# Changing a minibinder against an archaeal GTP-binding protein

The target is a GTP-binding protein from Candidatus Lokiarchaeota archaeon, or possibly one domain of it.

Target sequence: MYDANFKIILFGDETEGKKILTHKYMINLFTSSQADTLGVDFEVKSLSVNGFKVKLQIWDISGDRRFRDLLPTYISHARGGLFVYDVSEKSSLTNINFWLSLIKNVLKKDEIFPIVAVGVKPVSINQRQITLEESKVLADLYNLDDILECCTKSGSNIEEMFETLSKIIIERSPLPIEPINSIDKQKTKRNGLYAKKKSKKKKKKRKSNH

Starting binder: LLDLVREALINTLEFRAENGDEVKDDVAEFKEQVIEKGRQYGFSDDELRDALREAEEVVRENQ

All structures and binding outcomes here come from computation, and none has been measured.

## N11Q

Binder N11, in helix 1, only grazes target T94, N97 and Y142. Is it correct that N11Q is predicted to outperform the baseline, here the starting binder?

No, it underperforms, and the model cannot place it confidently on the target. Glutamine keeps the amide but adds a carbon, so the extra reach and flexibility may fit poorly.

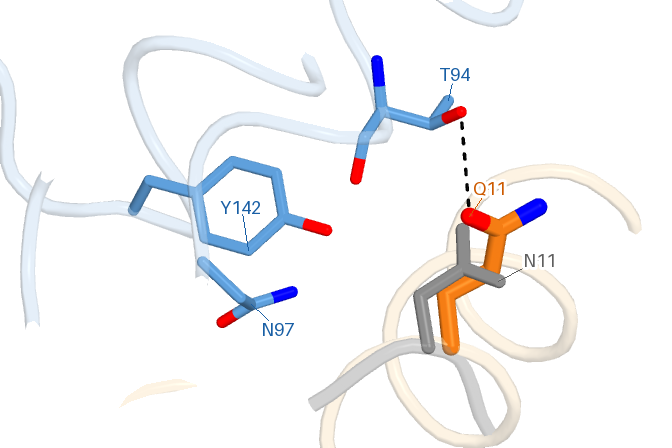
N11Q near target T94, N97 and Y142, with the old side chain gray, the new one orange and target residues blue. Throughout, dashed lines are the polar contacts of just the one model drawn; the description keeps to bonds found in a majority of the models.

## A8L

Binder A8, in helix 1, rests against target L141. True or false: A8L and the baseline are predicted to bind about equally?

False; the variant does far worse, with no reliable pose. Leucine suits a hydrophobic neighbor chemically, but there is probably room here for little more than alanine's methyl group.

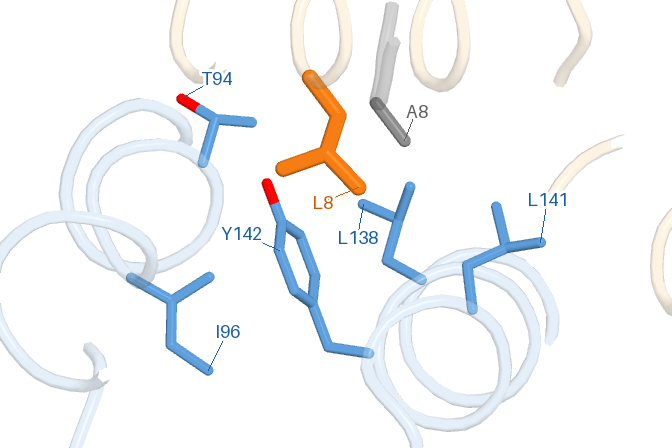
A8L with target T94, I96, L138, L141 and Y142.

## L1H/F30L

Binder L1, in the N-terminal loop, contacts target V137, while binder F30, in helix 2, lies against target Y142. Can you order L1H/F30L without expecting to lose binding?

Yes, predicted binding improves, and this becomes the baseline. H1 keeps the V137 contact, and L30 meets target N97. Binder D26 and Q33 gain hydrogen bonds to target S101 and the Y142 backbone, respectively. Binder Y41 settles against target L141, while binder T12 stops packing against N97. The interface seems to readjust, but neither change can be credited alone.

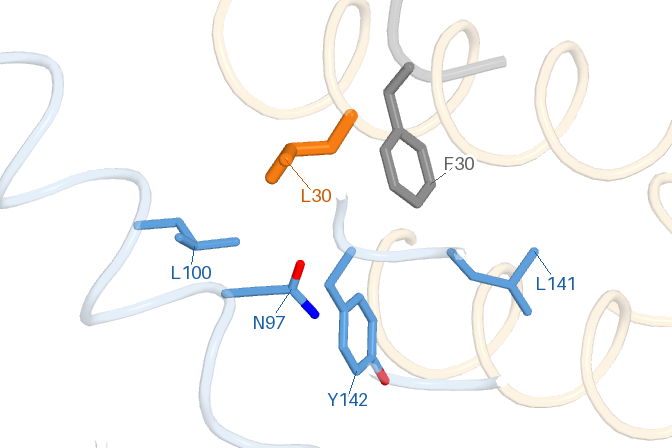
F30L with target N97, L100, L141 and Y142.

## L4V

Binder L4, in helix 1, nestles against target E134, V137 and L138. Does L4V send predicted binding up, send it down or leave it flat?

Down. V4 still touches V137 and L138 but no longer reaches E134. The shorter side chain probably covers less of this target helix, and valine is also a poorer helix former.

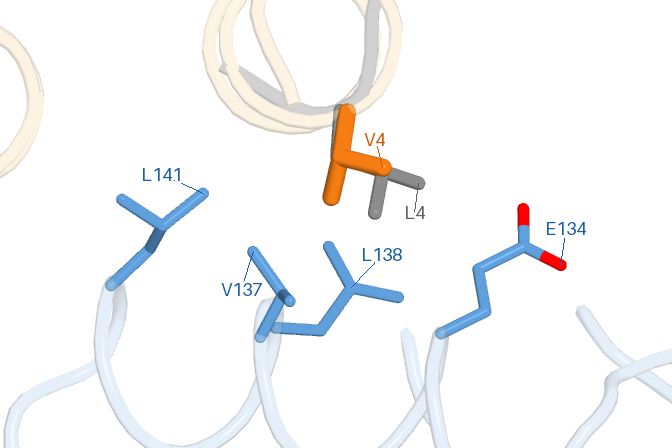
L4V with target E134, V137, L138 and L141.

## N11M

In the current baseline, binder N11 contacts target T94 and hydrogen-bonds to Y142. Is the binder with N11M predicted to be weaker or stronger?

Much weaker, and its placement is uncertain. Methionine is long and flexible, like glutamine, and largely nonpolar as well. Together, the two variants suggest that an extended side chain is awkward here.

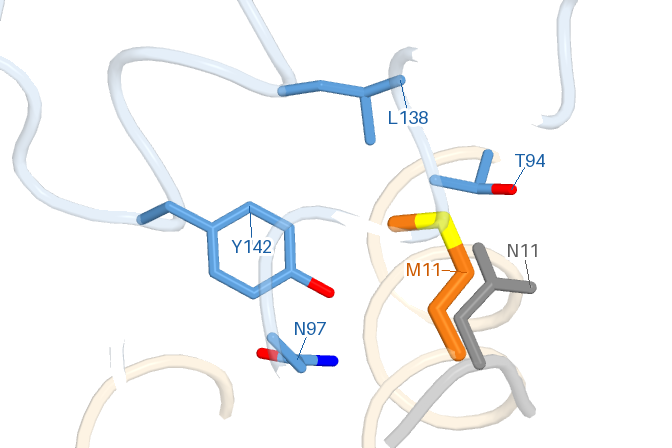
N11M with target T94, N97, L138 and Y142.

## F15L

Binder F15, in helix 1, lies across target N97, F98 and S101. Is it correct that F15L beats the baseline in predicted binding?

No, it falls short. L15 keeps N97 and F98 but loses S101, and a new contact between binder Y41 and target D140 does not compensate. A broad aromatic ring probably covers this patch better than leucine.

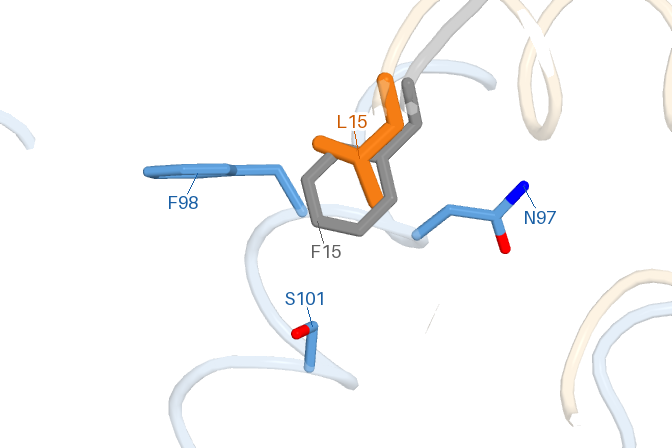
F15L with target N97, F98 and S101.

## R16E

Binder R16, in helix 1, sits near the like-charged target K104 in the starting design but has no consistent target contact in the baseline. True or false: R16E leaves predicted binding about equal?

True, and the baseline stays. E16 makes no consistent contact either, so the position is probably too far from the target for its charge to matter much.

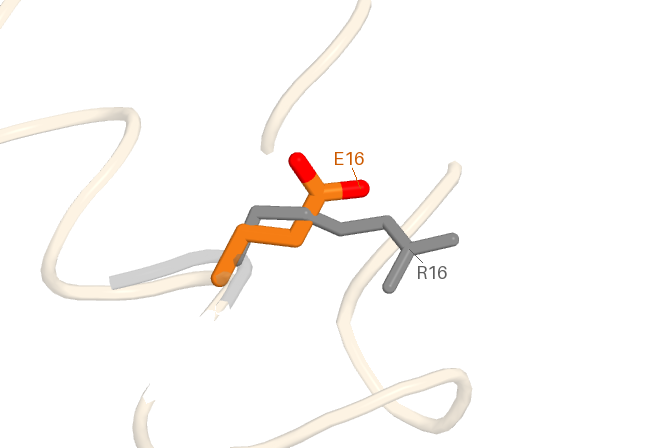
R16E, with no target residue close enough to be drawn.

## K37A/L52E

Binder K37, in helix 2, leans on target D140 and L141 and forms a salt bridge with D140. Binder L52, in helix 3, has no lasting target contact. Can you order K37A/L52E and expect to keep binding?

No, predicted binding drops sharply, and no dependable pose emerges. Alanine cannot form the salt bridge, and a charge at position 52 could disturb the binder's own fold. Either change, or both, may be responsible.

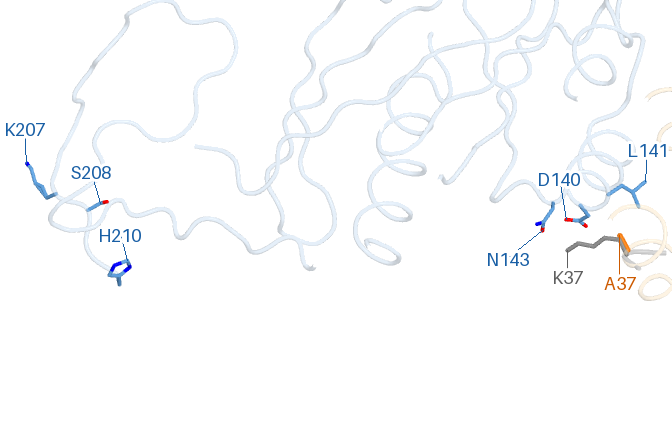
K37A with target D140, L141, N143, K207, S208 and H210.

## N11H

Binder N11 still touches target T94 and hydrogen-bonds to Y142. Up, down or flat: what does N11H do to predicted binding?

Flat, so N11 stays. H11 keeps the T94 contact without the hydrogen bond, which therefore seems dispensable. Histidine carries polar atoms close to the backbone, as asparagine does, which may explain why it is tolerated where glutamine and methionine are not.

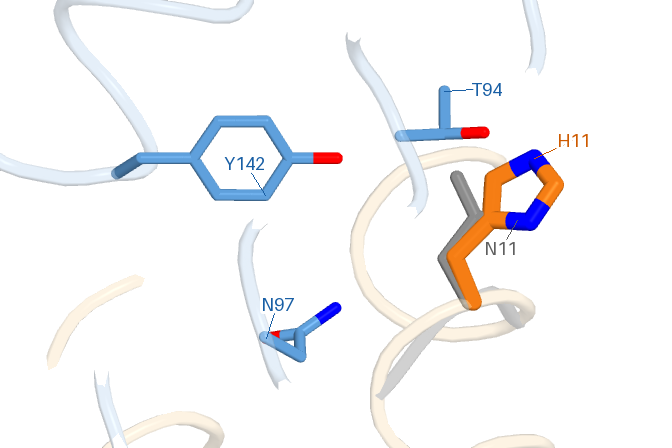
N11H with target T94, N97 and Y142.

## Q33I

Binder Q33, in helix 2, hydrogen-bonds to the backbone of target L141 and Y142 and touches N143. Weaker or stronger in the prediction: the binder with Q33I?

Far weaker, with no trustworthy placement. Isoleucine's branched, nonpolar side chain may sit badly against the exposed polar backbone at the end of this target helix.

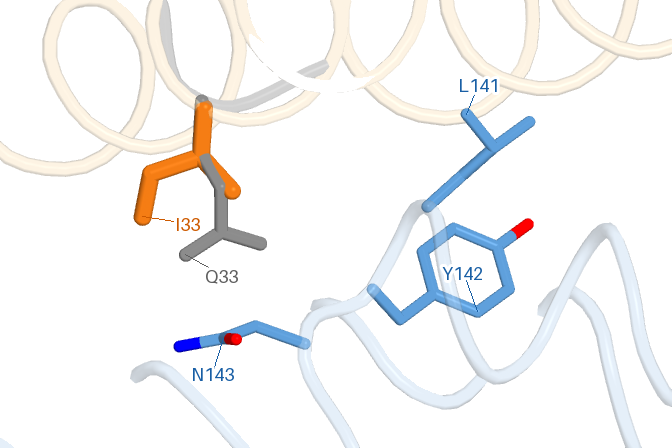
Q33I, laid onto the earlier design's pose, with target L141, Y142 and N143.

## E29P

In the baseline, binder E29, in helix 2, forms a salt bridge with target K104. Is it correct that E29P is predicted to outperform the baseline?

No, it underperforms by a wide margin, and the model finds no convincing pose. Proline removes the negative charge and lacks the backbone NH that a helix needs, so both the salt bridge and the shape of helix 2 probably suffer.

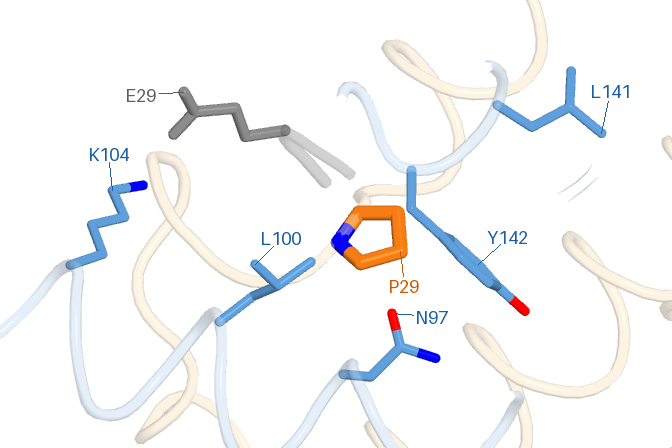
E29P, laid onto the earlier design's pose, with target N97, L100, K104, L141 and Y142.

## T12I

Binder T12, in helix 1, now only brushes target N97. True or false: T12I and the baseline are predicted to bind about equally?

False; the variant does better and becomes the baseline. I12 also just brushes N97, so its own target contacts do not explain the gain. Binder V34 newly meets target L141, hinting that the more hydrophobic residue may adjust how the binder's helices sit together.

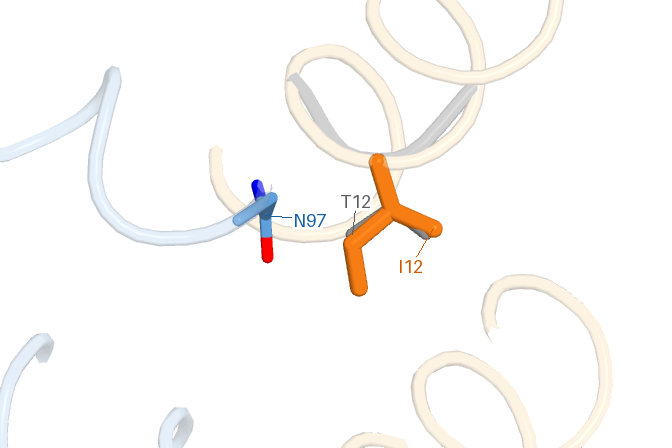
T12I with target N97.

## E29M

Binder E29 retains its salt bridge with target K104. Can you order E29M without expecting weaker binding?

No, predicted binding falls steeply. M29 touches K104 but cannot pair with its charge, and binder Q33 loses its hydrogen bond to the target L141 backbone. Methionine is comfortable in helices, so the missing negative charge is the likeliest cause shared with E29P.

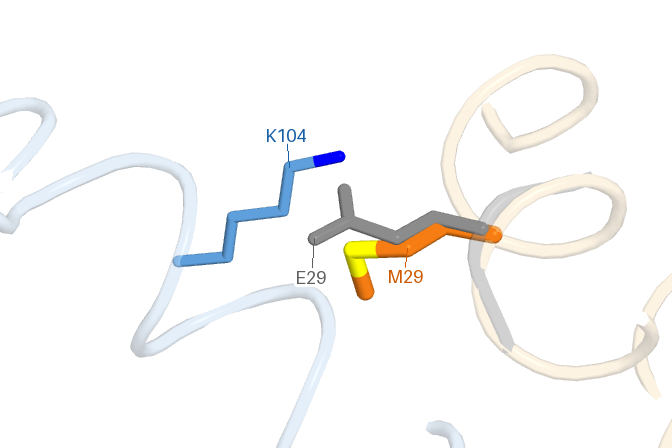
E29M with target K104.

## V34W/G38Y

Both positions lie in binder helix 2, where V34 rests on target L141 and G38 scarcely reaches it. Is predicted binding up, down or flat with V34W/G38Y?

Far down, and the pose is unresolved. Two large aromatic side chains probably crowd the space around L141, though their separate effects are unknown.

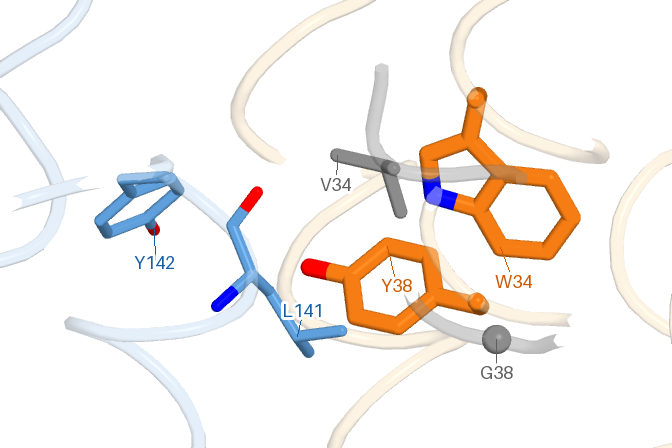
V34W/G38Y, laid onto the earlier design's pose, with target L141 and Y142.

## L30F

Binder L30, in helix 2, contacts target N97. Is the binder with L30F, which restores the starting residue, predicted to be weaker or stronger?

Much stronger, and it becomes the baseline. F30 spans target N97, L100 and S101, and binder E29 now packs against target K104. Binder Q33 loses both hydrogen bonds to the target backbone and its N143 contact, so these are apparently not essential.

The ring's wider coverage probably drives the gain. In the starting design F30 lies against Y142 instead, so its value may depend on the surrounding residues. The earlier success of L1H/F30L thus need not mean that leucine is preferred.

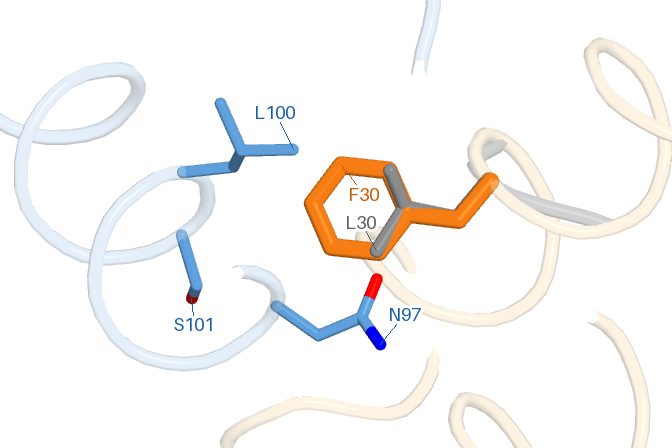
L30F with target N97, L100 and S101.

## What this target wants

The best design overall differs from the start by L1H/T12I. It has a confidently modelled interface and is predicted to bind far better than the starting binder.

Final binder: HLDLVREALINILEFRAENGDEVKDDVAEFKEQVIEKGRQYGFSDDELRDALREAEEVVRENQ

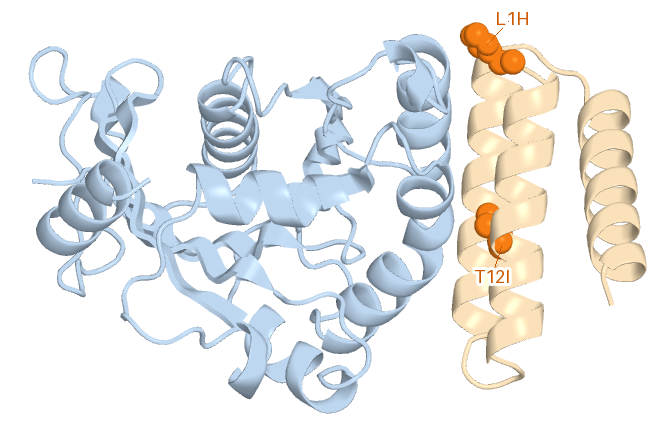
The whole final complex, with the target pale blue, the binder pale orange and the side chains that differ from the start as orange spheres.

The predictions favor aromatic rings at binder positions 15 and 30, covering the target helix from N97 to S101. On the target helix from E134 to Y142, they favor leucine's reach at binder position 4 and a small alanine at 8, with binder V5, V34 and Y41 also gathered around target L141.

Complementary charges accompany this packing. Binder E29 and D26 pair with target K104, binder K37 with target D140, and binder E7 with target K90. Only E29 is tested on its own, and the predictions strongly favor keeping it. They also favor asparagine or histidine at binder position 11, isoleucine over threonine at 12 and glutamine over isoleucine at 33. H1 is retained but never tested alone, and charge at 16 makes little difference.

The predictions argue against added bulk near target L141, long flexible side chains at binder position 11, smaller ones at 4 or 15, proline or methionine at 29, and the combination K37A/L52E.